# Reading a minibinder interface on an SCP2 domain

The binder covers a mostly helical surface of a bacterial SCP2 domain-containing protein, where nonpolar side chains lie beside polar and charged ones. It is a 92-residue minibinder that meets this surface with three helices. All structures and outcomes here are computed, with binding judged in silico rather than measured.

Target sequence: MARSVQQILEDVKGRGFDARLQHIKASYRFDIEGAGAYRIEVDHGRLTVREDAGPAECVIACSAQELVRIVEGAQNMLTAFMQGRVRIEGDLALAKLFHGLHARPQEGARA

Starting binder sequence: DEEDDEIEDEIWERAYRVAEVRRRFRRLAAQVDPRTAREFAREFYRLFAQILRVLREPDLPKKLRKFKKIERKLREVLRKLEAVFARERAAQ

The predicted pose of the binder on its target:
């Protein structure tokens, strides 16, 4: 069984750091149908997560199932966005970054 | 690679605009004669399936070129639907 949204959020919180993001300072908000709004901040690799519906540099909205599939690499986020299953507001470079963190190696050639 | 990043950035920006084109298409198609809407939808979603397949192209310059070509066709379909909508509105 794939991870739940709650498990994904706890995994991000528990890691606390991602070396791929050490040159990044950014704020994301994920509006997840049925689960609420979650703010993820990146500060030079450090990751924090909290429930917060305030403004962010990049807002990504989708169903819980869609988010899980994207994070697990089973669904290309750009495809889902073009089809209307994901909505993106704000800084598209941050959306591209999020997509690249979860793309599987063979899908990296697509980006 | 800086060149690849620039191409990918442009693809993302164009994909955002294509998503807007699709949303406008859906909104207008719901407001015109259903038979007309069905005919436009057939062409629009045929092209839409094509642009989604372009995302699988591994050669980034080629991917962008194909994406731009199909994006232009999608916008043309939308423009034609907009014209139909305007004519139906004027007839009411």
């Amino acid at each position: 069984m794939a991870r739940s949204v709650q498990q994904i959020l706890e995994d991000v919180k528990g890691r606390g750091f991602d070396a791929r993001l050490q040159h990044i300072k950014a704020s994301y908000r994920f509006d997840i149908e049925g689960a609420g709004a979650y703010r993820i901040e990146v500060d030079h690799g450090r990751l924090t997560v909290r429930e917060d519906a305030g403004p962010a540099e990049c807002v990504i909205a989708c169903s819980a199932q869609e988010l899980v599939r994207i994070v697990e690499g089973a669904q290309n986020m750009l495809t889902a966005f073009m089809q209307g299953r994901v909505r993106i507001e704000g800084d598209l470079a941050l959306a591209k970054l999020f997509h690249g963190l979860h793309a599987r190696p063979q899908e990296g050639a697509r980006a | 690679d800086e060149e690849d990043d620039e191409i990918e950035d442009e693809i993302w920006e164009r994909a955002y605009r294509v998503a807007e084109v699709r949303r406008r298409f859906r909104r207008l198609a719901a407001q015109v004669d259903p038979r007309t809407a069905r005919e436009f939808a057939r062409e629009f979603y045929r092209l839409f399936a094509q642009i989604l397949r372009v995302l699988r192209e591994p050669d980034l310059p080629k991917k962008l070129r194909k994406f731009k070509k199909i994006e232009r066709k999608l916008r043309e379909v939308l423009r034609k639907l907009e014209a139909v909508f305007a004519r139906e509105r004027a007839a009411q």

The covered surface includes the target's L78, F81 and M82, along with Q83 and K96. Every mutation is in the binder, and each mutant is built on, and compared with, the best design so far.

## Mutant 1

Q: How do E to Q at position 13 and L to I at position 52 alter the way the binder recognises the target?

A: Predicted recognition improves. On the second helix, L52 rests against target M82 and Q83, while I52 lies against T79 and M82. Position 13, on the first helix, only grazes target L92 either way. Isoleucine branches closer to the backbone and may fit better here, though the lost charge at 13 could also contribute. Both mutations carry forward.

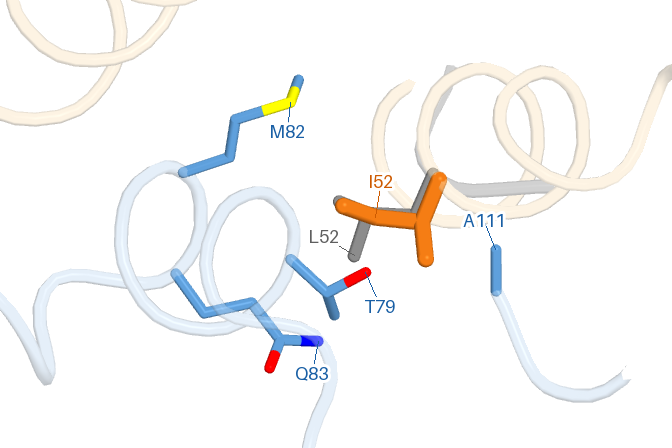
L to I at position 52 near target T79, M82 and Q83, with the old side chain gray, the new one orange and target residues blue. In every panel, a dashed line is a polar contact in that particular model; only those that persist from model to model count as bonds in the text.

## Mutant 2

Q: Would E to Y at position 8 and W to I at position 12 hurt the binder's grip on the target?

A: Yes, they are predicted to weaken binding. Binder W12 spreads across target M77, L78, A95, K96 and H99, but the smaller isoleucine gives up M77 and A95. Y8 leaves target K96 and merely brushes H99, G100 and A103. The binder shifts, and its D5 and D9 lose their bonds to K96, with D5 pairing with target R104 instead. Losing the broad ring is a plausible cause. Neither mutation stays.

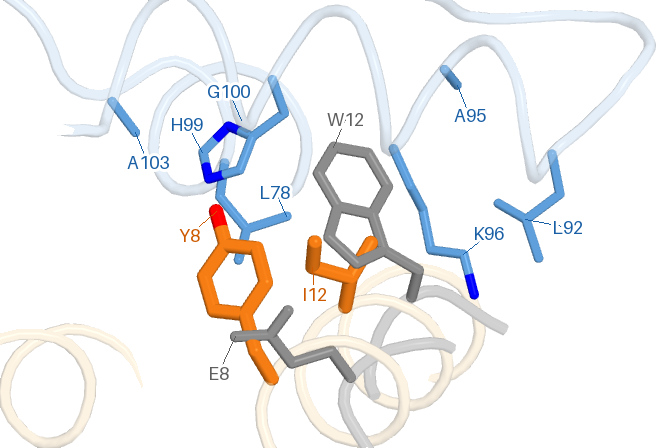
W to I at position 12 and E to Y at position 8, near target L78, A95, K96 and H99.

## Mutant 3

Q: Is binding impaired by A to K at position 15 and A to E at position 19?

A: Yes, the prediction is severely impaired binding. Binder A15 sits against target L78 and M82, and A19 against F81. The mutant has no reliable modelled placement, so its contacts are unknown. Long, charged side chains probably suit these close, oily quarters poorly. Both mutations are dropped.

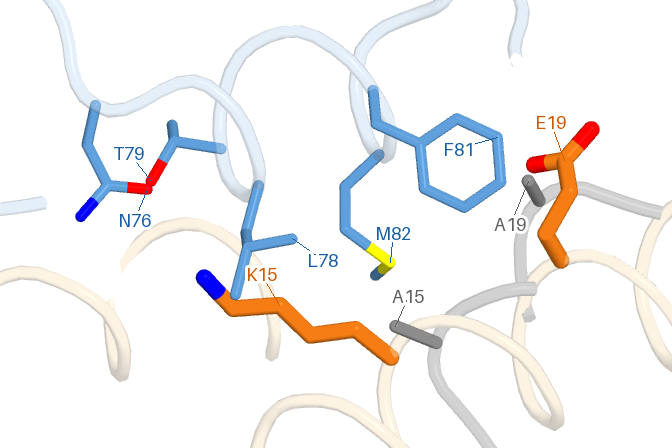
A to K at position 15 and A to E at position 19, beside target L78, F81 and M82.

## Mutant 4

Q: Is binding lost with E to D at position 8, Y to A at position 16, I to A at position 51 and R to M at position 56?

A: No, predicted binding gains. Binder A16 keeps the tyrosine's contact with target F81 but loses L92. The other positions keep their partners: 8 meets target K96, 51 skims M82 and 56 meets A111. Binder L55 gains target M82 as V18 loses it. Less bulk may let the helices settle better, but no single mutation can take the credit. All four carry forward.

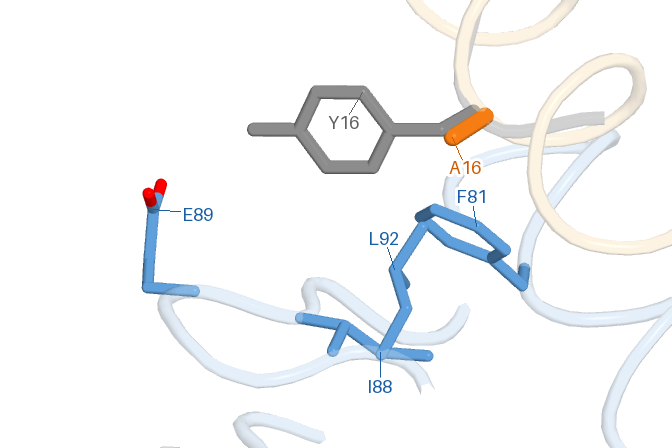
Y to A at position 16, with target F81, I88 and L92.

## Mutant 5

Q: Would A to G at position 15 and F to L at position 48 be a gain or a loss for binding?

A: A predicted gain. Both positions actually touch less: G15 only grazes target L78 and M82, and L48 brushes M82 where phenylalanine pressed on M82 and Q83. Elsewhere, binder A16 reaches target L92 and V18 regains M82, although I52 loses it. The extra room may let neighbouring residues fit more closely. This becomes the best design so far.

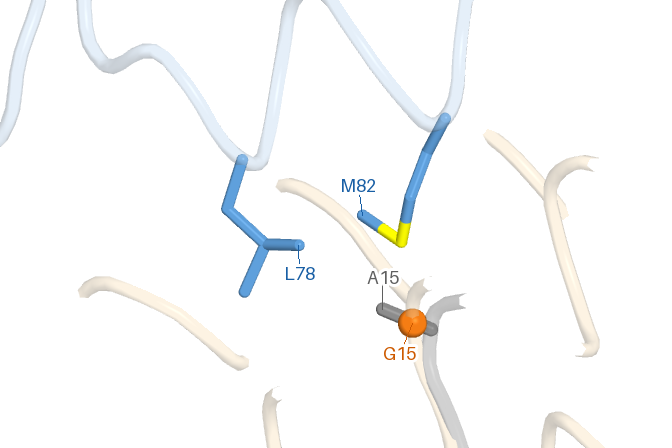
A to G at position 15, facing target L78 and M82.

## Mutant 6

Q: How is recognition altered by D to L at position 5, Q to N at position 13, R to K at position 22 and L to Y at position 48?

A: Predicted recognition worsens sharply. Binder L5 loses the hydrogen bond to target K96, and K22 loses arginine's hold on Q83 and its backbone. N13 and Y48 form new hydrogen bonds, to target K96 and the M82 backbone respectively. However, the binder shifts, pulling its W12 off target M77 and its A16 off F81 and L92. The new bonds apparently cannot make up for these losses, and the mutant is set aside.

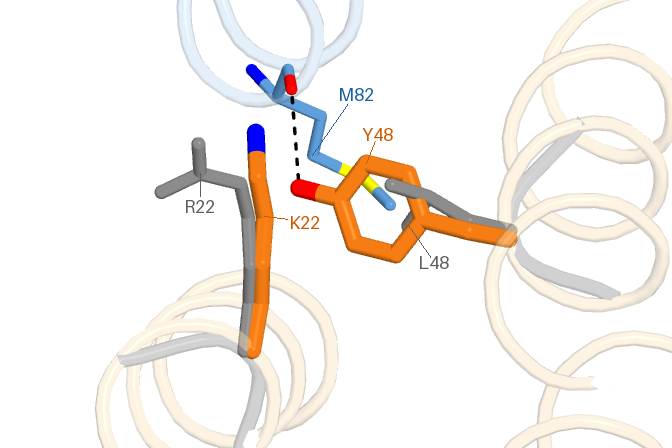
R to K at position 22 and L to Y at position 48 near target M82, with the old binder laid onto the new pose.

## Mutant 7

Q: Would D to L at position 5, Q to M at position 13, G to R at position 15 and M to I at position 56 hurt the binder's grip?

A: Yes, predicted binding is far weaker, with no dependable bound arrangement. Beforehand, binder D5 bonds to target K96, Q13 grazes L92 and M56 rests on G108. Arginine at 15 is a natural suspect, since it puts bulk and charge beside target L78 and M82, but its effect is not isolated. None of these mutations is kept.

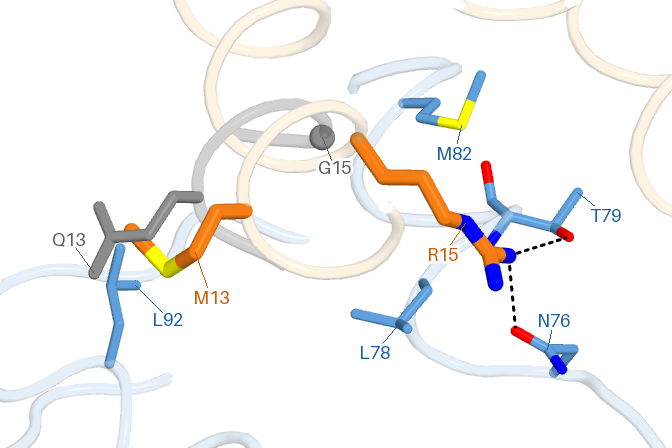
G to R at position 15 and Q to M at position 13, near target L78, M82 and L92.

## Mutant 8

Q: Is binding impaired by Q to D at position 13, G to S at position 15, L to I at position 48 and I to F at position 52?

A: Yes, heavily impaired in the prediction, and the binder's placement is uncertain. Originally, binder I52 fits against target T79 and Q83, while 13 lightly touches L92 and both 15 and 48 skim M82. A rigid ring at 52 may crowd that surface. Size alone hardly implicates S15, since alanine is accommodated there. The best design so far stands.

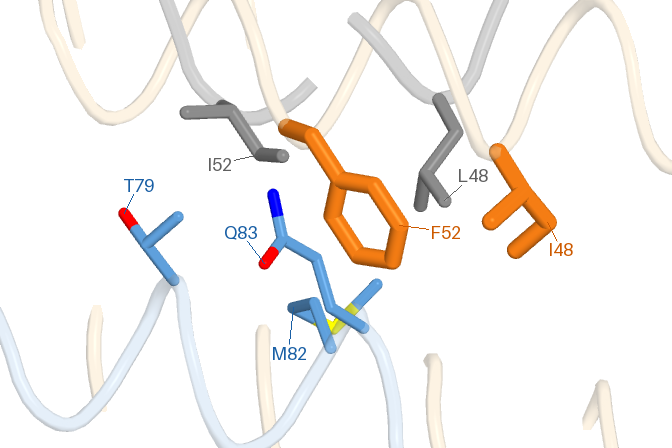
I to F at position 52 and L to I at position 48, near target T79, M82 and Q83.

## Mutant 9

Q: Is binding lost with W to Y at position 12, Q to Y at position 13, V to S at position 18 and M to R at position 56?

A: Yes, predicted binding declines steeply. Binder Y12 holds target L78, A95 and K96 but misses M77 and H99. S18 loosens valine's contact with target M82, and R56 loses G108. Y13 does settle onto target L92, but that seems poor compensation for a smaller ring at 12 and a polar group at 18. The mutant is discarded.

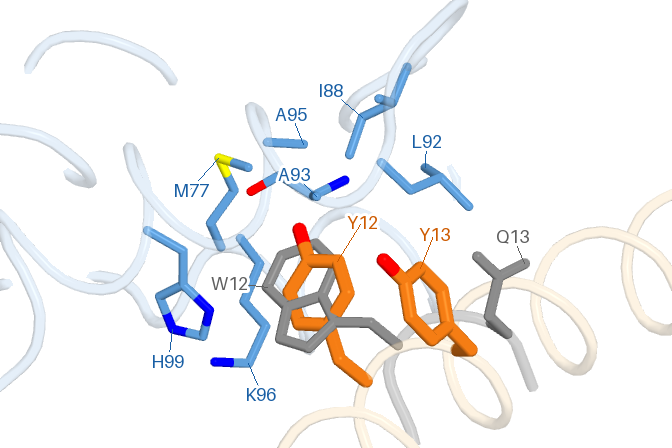
W to Y at position 12 and Q to Y at position 13, near target M77, L92, A95, K96 and H99.

## Mutant 10

Q: Would D to T at position 9 and L to A at position 55 be a gain or a loss?

A: Neither, as predicted binding barely moves. Binder T9 trades a salt bridge with target K96 for a hydrogen bond, while D5 picks up a salt bridge to that lysine, perhaps compensating. A55 only brushes target N76, T79 and M82, where leucine nestled against L78 and M82. The contacts do not explain why this costs so little. Neither mutation is adopted.

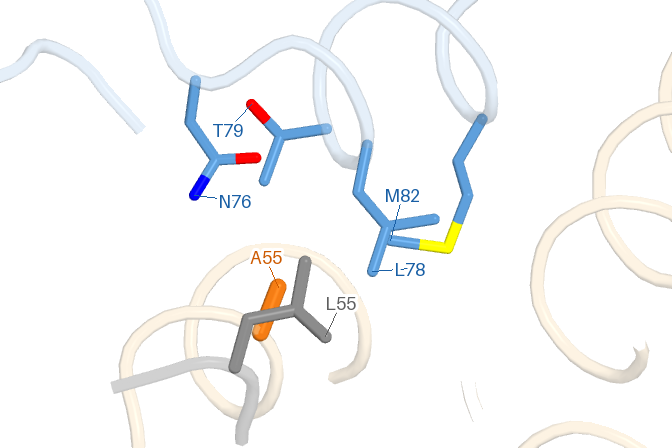
L to A at position 55, with target N76, L78, T79 and M82.

## Mutant 11

Q: How do D to E at position 5 and K to Q at position 73 alter recognition?

A: Predicted recognition is essentially unchanged. Binder E5 keeps the backbone hydrogen bond with target K96 and adds a salt bridge. Position 73, on the third helix, has no lasting target contact either way. An exposed charge pair may add little because water competes for both partners. The best design so far remains.

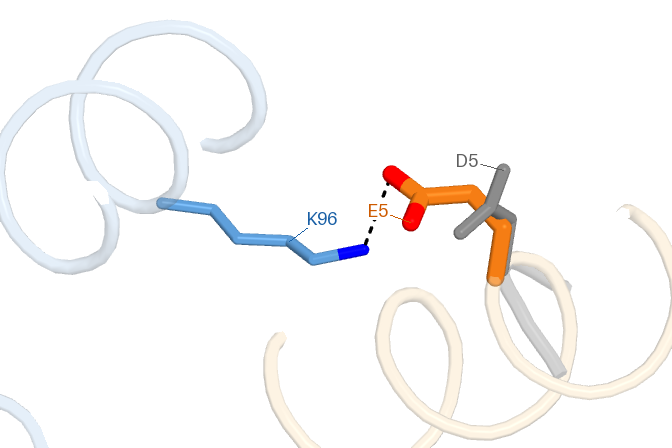
D to E at position 5, beside target K96.

## Mutant 12

Q: Would R to E at position 35 and T to N at position 36 hurt the binder's grip?

A: No, binding is expected to hold steady. These second-helix positions make no sustained contact with the target before or after, which probably explains why even a charge reversal is tolerated. The mutations are not carried forward.

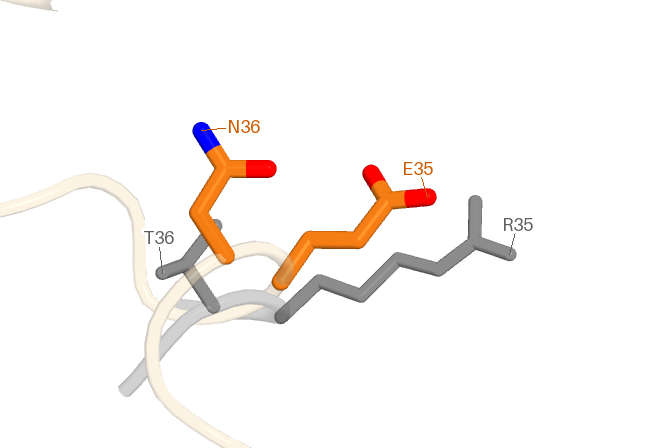
R to E at position 35 and T to N at position 36, with no target residue close enough to draw.

## Mutant 13

Q: Is binding impaired by D to E at position 8, D to Y at position 9, G to F at position 15 and R to K at position 22?

A: Yes, predicted binding is greatly impaired, and no trustworthy complex emerges. Binder D8 and D9 originally face target K96, and R22 bonds to the Q83 backbone. Y9 cannot form a salt bridge, K22 has less reach than arginine, and F15 may crowd target L78 and M82. The causes cannot be separated, and all four mutations are dropped.

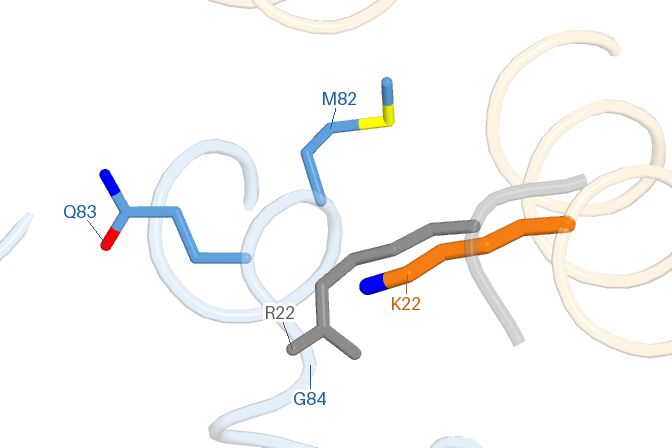
R to K at position 22, near target M82, Q83 and G84.

## Mutant 14

Q: Is binding lost with D to E at position 5 and D to T at position 9?

A: No, it is preserved in the prediction. Binder T9 gives up the salt bridge and only skims target K96, while E5 swaps a backbone hydrogen bond for a salt bridge to it. As in mutant 10, either position seems able to supply the lysine's acidic partner. The best design so far is unchanged.

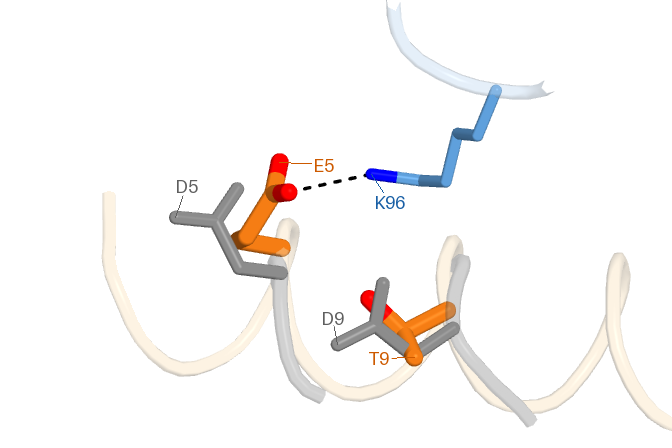
D to E at position 5 and D to T at position 9, around target K96.

## Mutant 15

Q: Would D to E at position 9 and F to Y at position 67 be a gain or a loss?

A: A large predicted loss. Binder E9 loses the salt bridge to target K96, with no replacement appearing. On the third helix, Y67 lies against target M82 just as phenylalanine does. Its hydroxyl may be awkward in nonpolar surroundings, but the contacts alone do not account for so large a drop. Neither mutation stays.

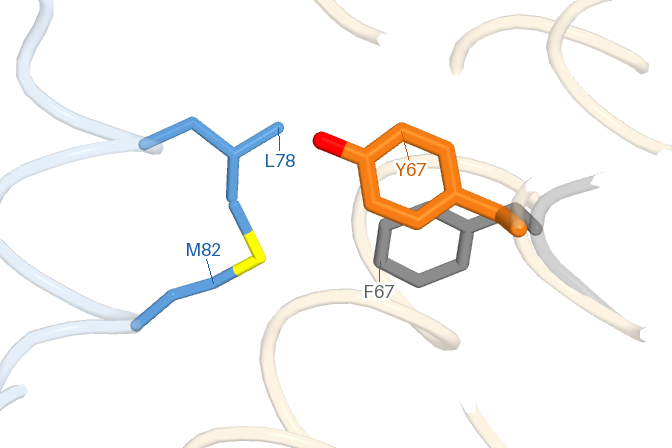
F to Y at position 67, near target L78 and M82.

## Mutant 16

Q: How do A to P at position 16 and F to Y at position 67 alter recognition?

A: Predicted recognition worsens greatly, leaving no credible placement. Binder A16 originally meets target F81 and L92, and F67 meets M82. Proline lacks the backbone hydrogen that a helix needs and may distort the first helix. Y67 also appears in mutant 15, so it could share the blame. Both mutations are dropped.

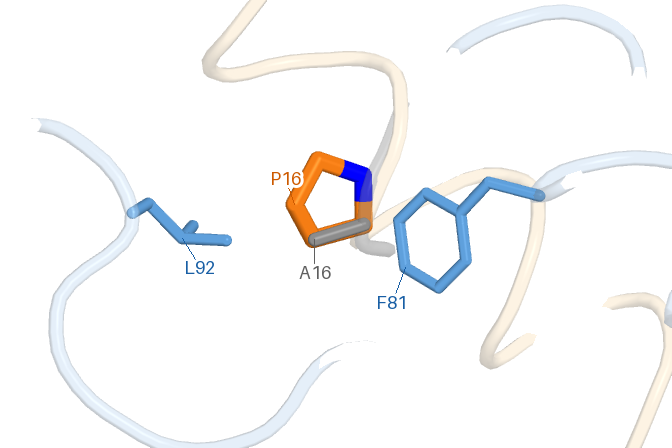
A to P at position 16, beside target F81 and L92.

## What this target wants from a binder

The best design overall is mutant 5, which combines its own mutations with those of mutants 1 and 4. Its modelled interface is confident, and its predicted binding is far better than the starting design's.

Final binder sequence: DEEDDEIDDEIWQRGARVAEVRRRFRRLAAQVDPRTAREFAREFYRLLAQAIRVLMEPDLPKKLRKFKKIERKLREVLRKLEAVFARERAAQ

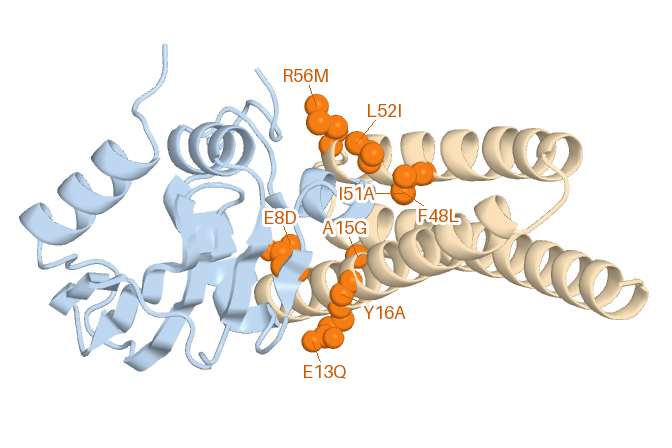
The final complex, with the target pale blue, the binder pale orange and side chains that differ from the start as orange spheres.

The predictions favor a broad tryptophan at binder position 12, covering target M77, L78, A95, K96 and H99. Further along that helix, they favor small residues: G15 facing target L78 and M82, and A16 and A19 against F81. Binder V18, L55 and F67 give target M82 nonpolar surroundings, with L48 nearby, although position 55 tolerates alanine. Binder I52 covers target T79 and Q83, and M56 meets G108.

Among polar contacts, the predictions favor keeping binder R22 at the target's Q83 backbone and an acid at 5 or 9 for K96. An additional salt bridge brings no clear benefit.

Because mutations arrive together, the warnings are inferences. The predictions argue against smaller replacements for binder W12, bulk or charge at 15, charge at 19, proline at 16, lysine at 22, and an added hydroxyl at 67.